# Substitutions in an antibody Fv directed at a Streptomyces peptidoglycan-binding protein

The target is a peptidoglycan-binding protein from Streptomyces: MPAPPENVYVVKPGDYLAVIARRLNVDWQDLAKVNGLRPPYTILPGQELVIPEAANGGREAPPYPGAGAFVIGRTNPAVVTLDEGLIRGGWTRHHDGNGYQKGPRFTEYTRRNVSDFQRSRPELRADPDGYPGPLTWKLLLS

The starting Fv, numbered sequentially along each chain, is: VH: DVQLQESGPSLVKPSQTLSLTCSVTGDSITSGIWSWIRKFPGNRLEYMGYVDDIGRTLYNPSLKSRISITRDTSKNQYYLDLNSVTTEDTATYYCANLVDNYWGQGTLVTVSA VL: DIVLTQSPATLSVTPGNSVSLSCRASQSIKNRFHWYQQKSHESPRLLIKAATELVSGIPSRFSGSGSGTDFTLSINSVETEDFGMYFCQQYFSMPFTFGGGTKLEIK

Computed backbone of the complex, before any changes:
């Protein structure tokens, strides 16, 4: 009668819990926990797995605010969110000598720290200009 | 109605420290990025550095061992100190907020023995 | 540092004619680029922001084009108040840098 929730994965022949978790970008232990799976973590084709919503490996980035949010010297609330991701990931080595501080102002230090993140990722390193595009935003804040 | 005004000596001797004040009216220096720029004889402009709304600084690397930009929020002023000057530091010095497009009138500082 | 090269150094024009001023960056700076005018004994005046956006209060005979490395300021039907120096500036990365200027003078 009810359609399955949009957060359900149907197990396919040959699926294994760790592979499913990797494809869904979630922690396999969280996937097991939410679905009541215990060792040996057996799953069967056709079985419905609830996809966990909130884990570090499953964190969903907020919507990308547009490139106009990021101009040296200008303020935007999205920069606070960007800085939270930089700090969480340890992308903070560029600062004025008093440690990296989060805030709404996009600075040259912000740009250099984003560039460090971009250089760390094969998906981003072709143009590590320190200005977050949609992919930088998604990868940093997921 | 935001105004920036440079003040300080017009003549400085080599090896001394060049010290300038920017007085800001119509806006608070605790909001924005407050810069120093200089224009050499021959029309070359050089960005020197800034102090921002929470007191962070960034300096042009060509000047970093000699430059200091500070502020006094109670007077709504920010300052340039440039150490160990030579005749090559002769220029017109501007204070500016480039993001909000405010410029001072500029002050000529001559470095001469 | 990102070098901005302006050409020509001097441009002589009769009022009523149109001109274009060039600025070339040593690397891509996307659209993080401004045009300024500076008349004798005045501070710089922002004309065009973000390479193409006309600043409020600037006459519509001014326009900017380009992105990446090549930028152009166009003045359609030059007026006598337009004579003076023109500088380009990048704000892509610190330190910000300026071009060497183009002097627009009466022919």
């Amino acid at each position: 009668m009810p359609a399955p929730p949009e957060n359900v994965y149907v197990v396919k022949p040959g699926d294994y819990l760790a592979v499913i978790a990797r494809r869904l970008n979630v922690d396999w232990q969280d996937l097991a926990k939410v679905n009541g799976l215990r060792p040996p973590y057996t799953i069967l084709p056709g079985q419905e797995l609830v996809i966990p919503e909130a884990a570090n490996g499953g964190r969903e980035a907020p919507p990308y605010p547009g490139a106009g949010a990021f101009v040296i010297g200008r303020t935007n609330p999205a920069v606070v969110t960007l800085d939270e991701g930089l700090i969480r990931g340890g992308w903070t080595r560029h600062h004025d000598g008093n440690g990296y501080q989060k805030g709404p102002r996009f600075t040259e230090y912000t740009r250099r720290n984003v560039s460090d993140f971009q250089r760390s990722r094969p998906e981003l390193r072709a143009d590590p200009d320190g200005y977050p595009g949609p992919l930088t935003w998604k990868l940093l804040l997921s | 109605d935001v105004q920036l005004q440079e003040s300080g000596p017009s003549l400085v001797k080599p090896s001394q420290t060049l010290s300038l004040t920017c007085s800001v009216t119509g806006d608070s220096i605790t909001s924005g990025i407050w810069s120093w720029i200089r224009k050499f004889p021959g029309n070359r402009l050089e960005y020197m550095g800034y102090v921002d709304d929470i007191g962070r600084t960034l300096y042009n690397p060509s000047l970093k061992s000699r430059i200091s930009i500070t502020r006094d929020t109670s007077k709504n002023q920010y300052y340039l100190d440039l150490n160990s000057v030579t005749t090559e530091d002769t220029a017109t010095y501007y204070c500016a907020n480039l993001v909000d497009n405010y410029w001072g009138q500029g002050t000529l500082v001559t470095v001469s023995a | 540092d990102i070098v901005l090269t302006q050409s020509p150094a001097t441009l002589s024009v009769t009022p009523g004619n149109s001109v274009s001023l060039s600025c070339r960056a040593s690397q891509s700076i996307k659209n993080r680029f401004h045009w300024y005018q500076q008349k004798s004994h005045e501070s710089p005046r922002l004309l065009i922001k973000a390479a193409t956006e006309l600043v409020s209060g600037i006459p519509s005979r001014f326009s900017g084009s380009g992105s990446g490395t090549d930028f152009t300021l166009s003045i359609n039907s030059v007026e006598t108040e337009d004579f003076g120096m023109y500088f380009c500036q990048q704000y892509f990365s610190m330190p910000f840098t300026f071009g060497g200027g183009t002097k627009l003078e009466i022919k």

All structures here are predicted, and the binding outcomes are computed from their interfaces rather than measured.

## Heavy-chain G32Y and D53Y

Compared with the starting sequence, the variant carrying heavy-chain G32Y and D53Y shows a large loss of predicted affinity. Originally, Asp53 in CDR-H2 forms a salt bridge with target Arg105, which Gly32 in CDR-H1 only grazes. The variant cannot be placed reliably on the target. Loss of the charge pair is a plausible cause, although the added aromatic bulk may also contribute. Neither substitution is kept.

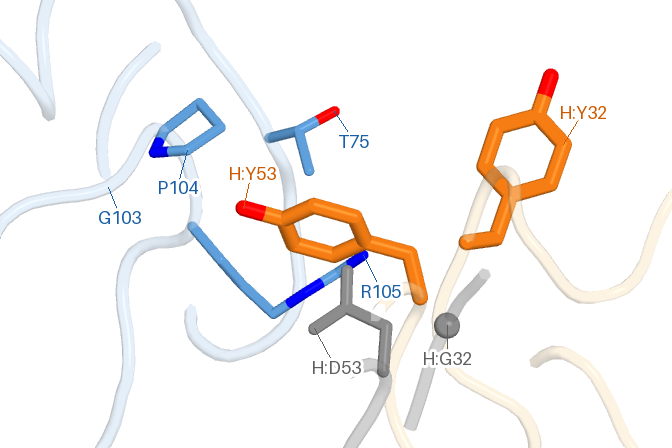
Heavy-chain D53Y and G32Y with target Thr75, Gly103, Pro104 and Arg105, showing old side chains in gray, new ones in orange and target residues in blue. Only one of the repeated predictions is pictured each time, with dashes for its possible hydrogen bonds; some don't hold up in repeat predictions, and the text doesn't count them.

## Heavy-chain S31T and light-chain R32K

Heavy-chain S31T with light-chain R32K is unfavorable for predicted binding. Arg32 in CDR-L1 hydrogen-bonds to the backbone of target Phe70, whereas lysine instead rests against target Tyr131. Heavy-chain residue 31 stays in marginal contact with target Arg105, and heavy-chain Arg56 is no longer near that like charge. The missing hydrogen bond is the likeliest explanation, suggesting that positive charge alone cannot replace the guanidinium group. The parent sequence is retained.

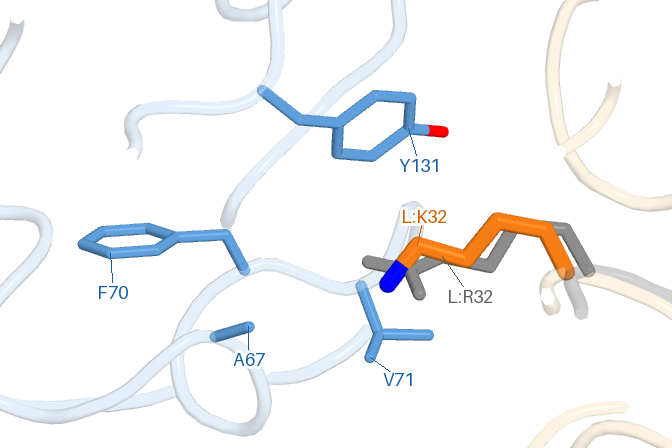
Light-chain R32K with target Ala67, Phe70, Val71 and Tyr131.

## Heavy-chain G32S and G55P

If tested, heavy-chain G32S with G55P is expected to come out ahead of the parent sequence. Ser32, like glycine, only brushes target Arg105, and residue 55 makes no persistent target contact in either form, so the contacts do not explain the gain. Proline may stiffen CDR-H2, but its effect is not isolated. Both substitutions enter the parent sequence.

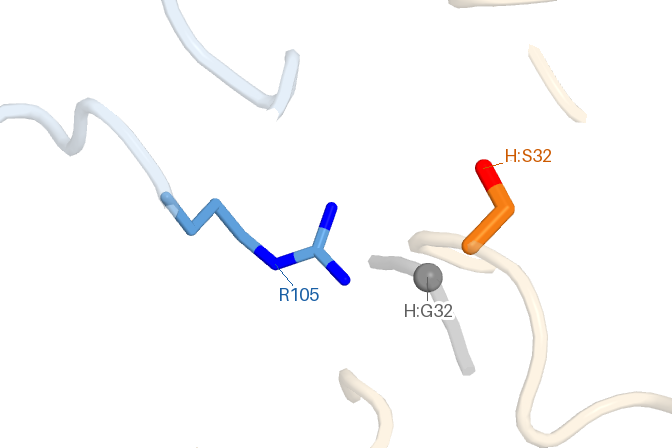
Heavy-chain G32S with target Arg105.

## Light-chain R32F and F92L

The light-chain R32F and F92L variant is predicted to bind much less tightly than the parent sequence. Phe32 lies against target Tyr131, as Arg32 does in the current parent, but cannot donate the hydrogen bond to target Phe70. In CDR-L3, Leu92 preserves the packing and backbone hydrogen bond with Tyr131 but loses contact with target Asp129. The binder also shifts, and light-chain Tyr91 no longer packs against target Val71. Either substitution could drive these losses, and both are discarded.

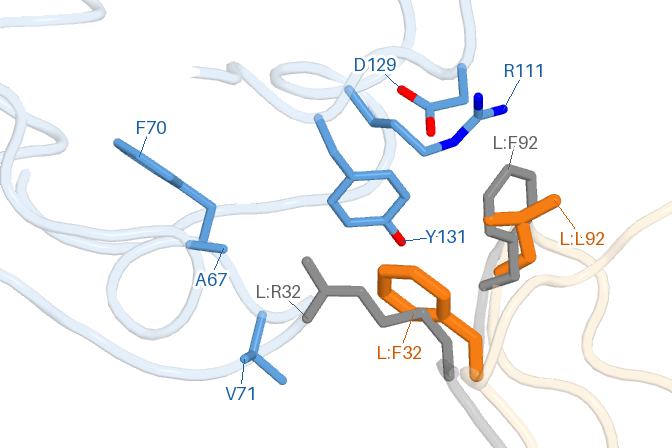
Light-chain F92L and R32F with target Ala67, Phe70, Val71, Arg111, Asp129 and Tyr131.

## Heavy-chain S32L

With heavy-chain S32L, predicted binding drops. Leucine makes the same glancing contact with target Arg105 as serine, so the contacts offer no clear cause. A large side chain may be harder to accommodate within CDR-H1, which would also fit the earlier tyrosine variant. Ser32 remains in the parent sequence.

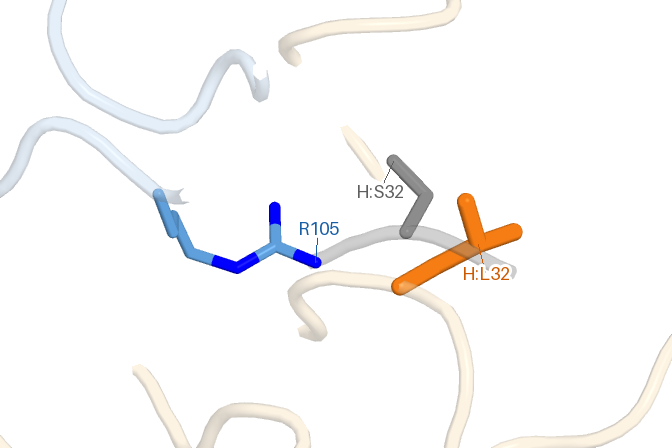
Heavy-chain S32L with target Arg105.

## Heavy-chain Y50H and light-chain R32E

Relative to the parent sequence, heavy-chain Y50H with light-chain R32E shows a large loss of computed affinity. Heavy-chain Tyr50 has little contact with target Thr107, whereas light-chain Arg32 engages target Phe70 and Tyr131. No dependable bound structure emerges for the variant. Glutamate reverses the charge and cannot donate a hydrogen bond to a backbone carbonyl, making R32E the more likely cause. Neither change is adopted.

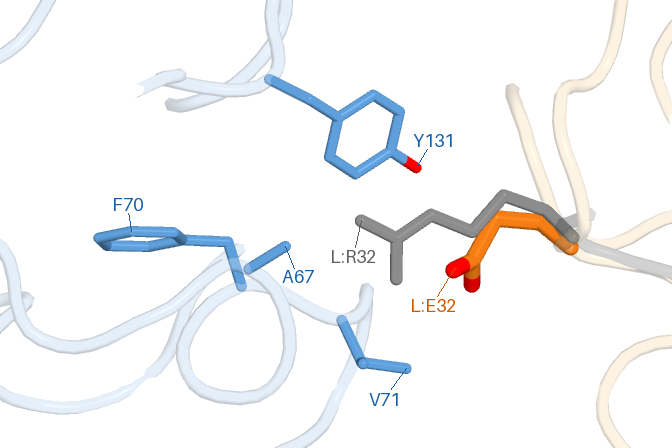
Light-chain R32E, overlaid on the parent pose, with target Ala67, Phe70, Val71 and Tyr131.

## Heavy-chain R56H and light-chain Y91H

Heavy-chain R56H with light-chain Y91H is roughly neutral for predicted binding. Heavy-chain His56 removes a positive charge near target Arg105, and it packs against and hydrogen-bonds to target Asp96. Light-chain His91 gives up tyrosine's packing against target Val71 and only skims Val71, Ile72 and Tyr131. The effects may cancel, or both may be small. The parent sequence is unchanged.

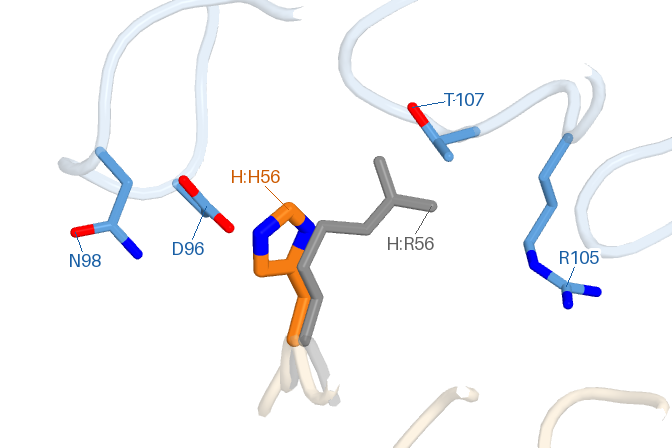
Heavy-chain R56H with target Asp96, Asn98, Arg105 and Thr107.

## Heavy-chain L58K and light-chain F96E

If tested, heavy-chain L58K with light-chain F96E is expected to fall far behind the parent sequence. Heavy-chain Leu58 sits against target Glu108 and Tyr109, and light-chain Phe96 against target Ile72. The variant's placement is too uncertain to assign new contacts. Burying charges where hydrophobic side chains pack is probably costly, although the substitutions cannot be judged separately. Both are discarded.

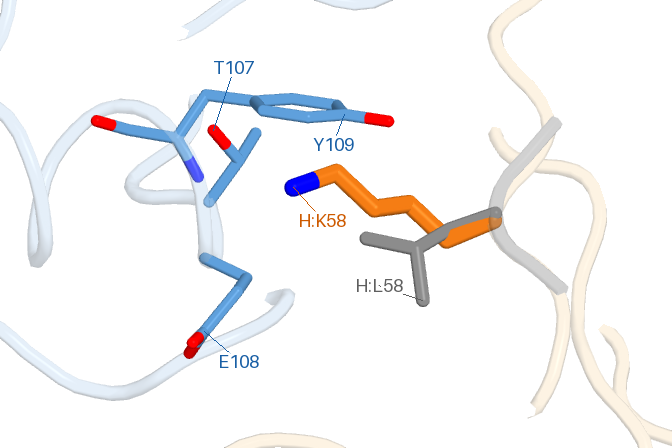
Heavy-chain L58K, overlaid on the parent pose, with target Thr107, Glu108 and Tyr109.

## Heavy-chain I33M

With heavy-chain I33M, predicted binding rises. Ile33 in CDR-H1 contacts target Gly73 and Arg105, while methionine packs only against Gly73. Backbone hydrogen bonds appear elsewhere, linking heavy-chain Ser31 to target Arg105 and heavy-chain Thr57 to target Asp96 and Tyr109. The flexible, unbranched side chain may let the heavy-chain loops settle more closely onto the target. This variant becomes the parent sequence.

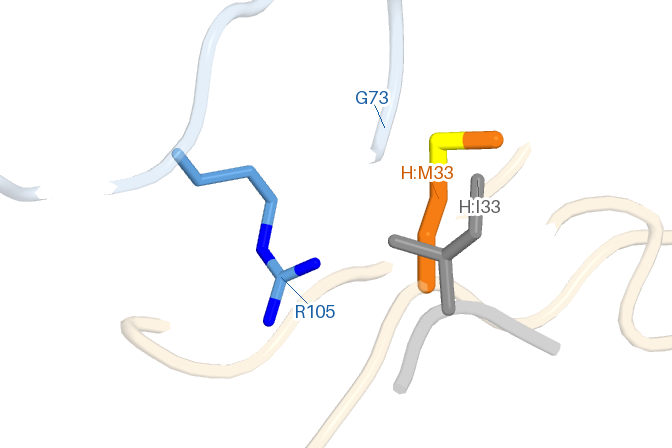
Heavy-chain I33M with target Gly73 and Arg105.

## Heavy-chain R56D and light-chain S93W

The variant with heavy-chain R56D and light-chain S93W is predicted to bind less tightly than the parent sequence. Heavy-chain Arg56 packs against target Asp96 despite lying near target Arg105. Aspartate instead contacts target Tyr109 and places a negative charge near Asp96, exchanging one possible repulsion for another. Light-chain Trp93 leans on target Arg111, where serine only grazes Ile72, Glu108 and Arg111. The acidic pairing may outweigh that added packing, or tryptophan may carry its own cost. Neither is kept.

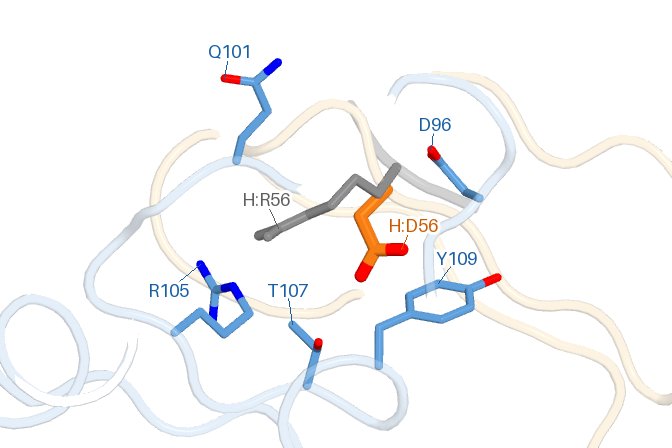
Heavy-chain R56D with target Asp96, Gln101, Arg105, Thr107 and Tyr109.

## Light-chain R32L

Compared with the parent sequence, light-chain R32L shows a large loss of predicted affinity. Leucine cannot reproduce arginine's hydrogen bond to the target Phe70 backbone, and the variant has no well-defined pose in which to assess packing against target Tyr131. This single substitution isolates the importance of light-chain Arg32 and suggests that hydrophobic bulk is insufficient here. Arginine is retained.

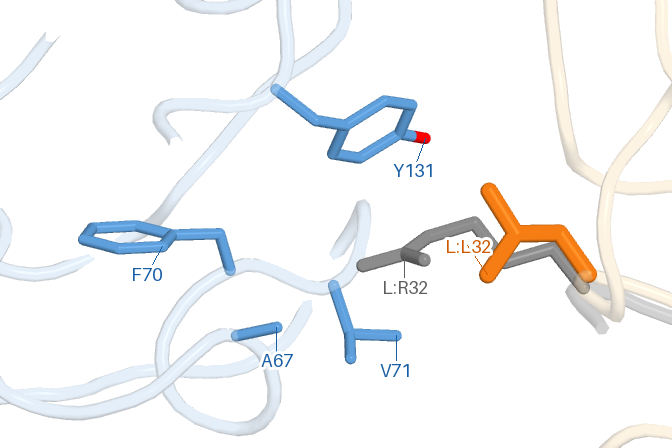
Light-chain R32L, overlaid on the parent pose, with target Ala67, Phe70, Val71 and Tyr131.

## Heavy-chain M33E and I54D

Heavy-chain M33E with I54D is detrimental to modelled binding. Glu33 keeps methionine's contact with target Gly73 and adds packing against target Arg105, but forms no salt bridge. Asp54 loses the faint contact of isoleucine with target Gln101. The carboxylates may pay a desolvation cost without gaining a charge partner. The parent sequence is retained.

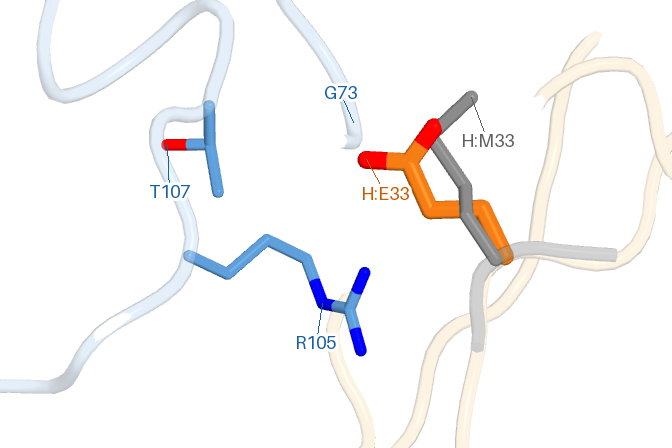
Heavy-chain M33E with target Gly73, Arg105 and Thr107.

## Heavy-chain S32G and light-chain Y91Q

If tested, heavy-chain S32G with light-chain Y91Q is expected to outperform the parent sequence. The restored heavy-chain Gly32 still only brushes target Arg105, while neighboring Ser31 exchanges its backbone hydrogen bond with Arg105 for a side-chain one. Light-chain Gln91 loses the packing against target Val71 and lightly touches target Ile72 and Tyr131. These contacts do not clearly explain the gain, and neither substitution can be credited alone. Both are carried forward.

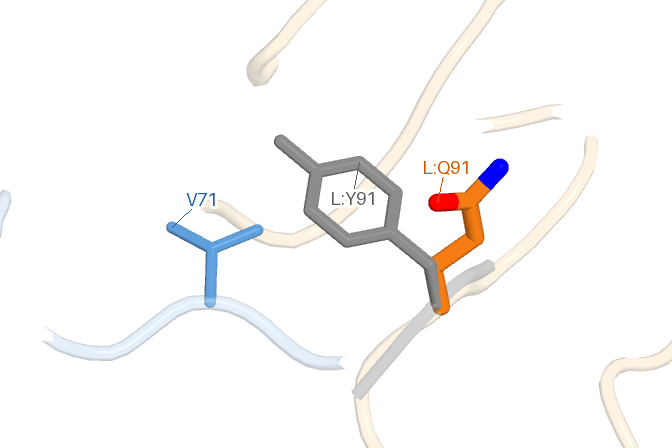
Light-chain Y91Q with target Val71.

## Light-chain K30S and R32Q

The light-chain K30S and R32Q variant is predicted to bind far less tightly than the parent sequence. Lys30 forms salt bridges with target Asp127 and Asp129, whereas serine makes no lasting contact. Gln32 loses arginine's interactions with target Phe70 and Tyr131 and only grazes target Val71. The shorter, neutral side chains appear to release CDR-L1 from this partly acidic surface. Neither is adopted.

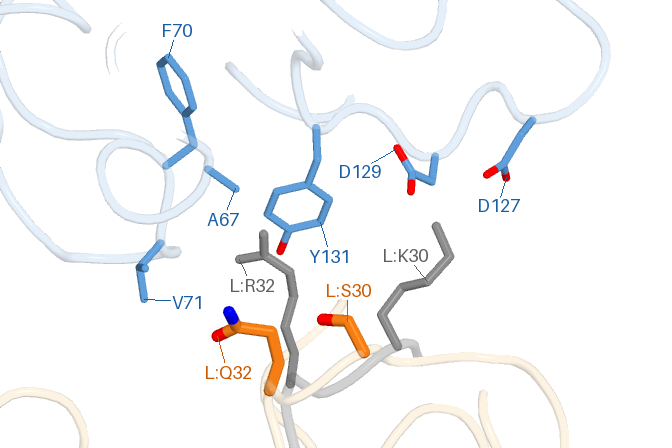
Light-chain R32Q and K30S with target Ala67, Phe70, Val71, Asp127, Asp129 and Tyr131.

## Heavy-chain I33M and G55P with light-chain Y91Q

The best design overall carries these substitutions and is predicted to bind far better than the starting Fv, with a confidently modelled interface: VH: DVQLQESGPSLVKPSQTLSLTCSVTGDSITSGMWSWIRKFPGNRLEYMGYVDDIPRTLYNPSLKSRISITRDTSKNQYYLDLNSVTTEDTATYYCANLVDNYWGQGTLVTVSA VL: DIVLTQSPATLSVTPGNSVSLSCRASQSIKNRFHWYQQKSHESPRLLIKAATELVSGIPSRFSGSGSGTDFTLSINSVETEDFGMYFCQQQFSMPFTFGGGTKLEIK

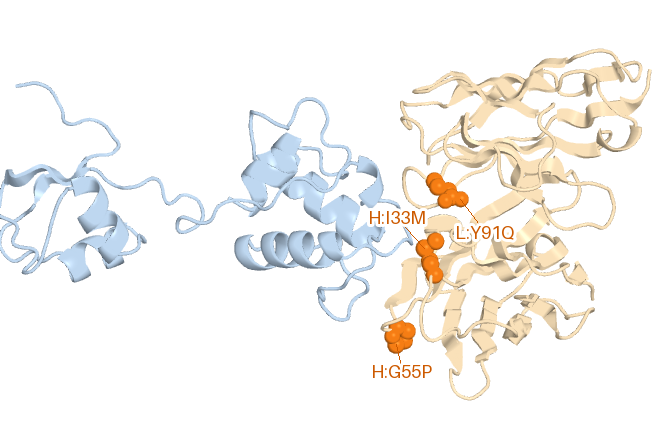
The final complex, with the target in pale blue, the binder in pale orange and side chains that differ from the start as orange spheres.

In the light chain, the predictions most clearly favor Arg32, which hydrogen-bonds to the target Phe70 backbone and packs against target Tyr131. Evidence from paired substitutions also supports a positive Lys30 facing target Asp127 and Asp129, an aromatic Phe92 against target Asp129 and Tyr131, and a hydrophobic Phe96 against target Ile72.

In the heavy chain, they favor a flexible Met33 over target Gly73 and a small residue at position 32. Paired substitutions support an acidic Asp53 at target Arg105 and a nonpolar Leu58 against target Glu108 and Tyr109. Heavy-chain Pro55 and light-chain Gln91 accompany gains despite making little direct contact.

The predictions disfavor replacing light-chain Arg32, even with lysine, removing the salt bridges, and introducing charges at hydrophobic contacts.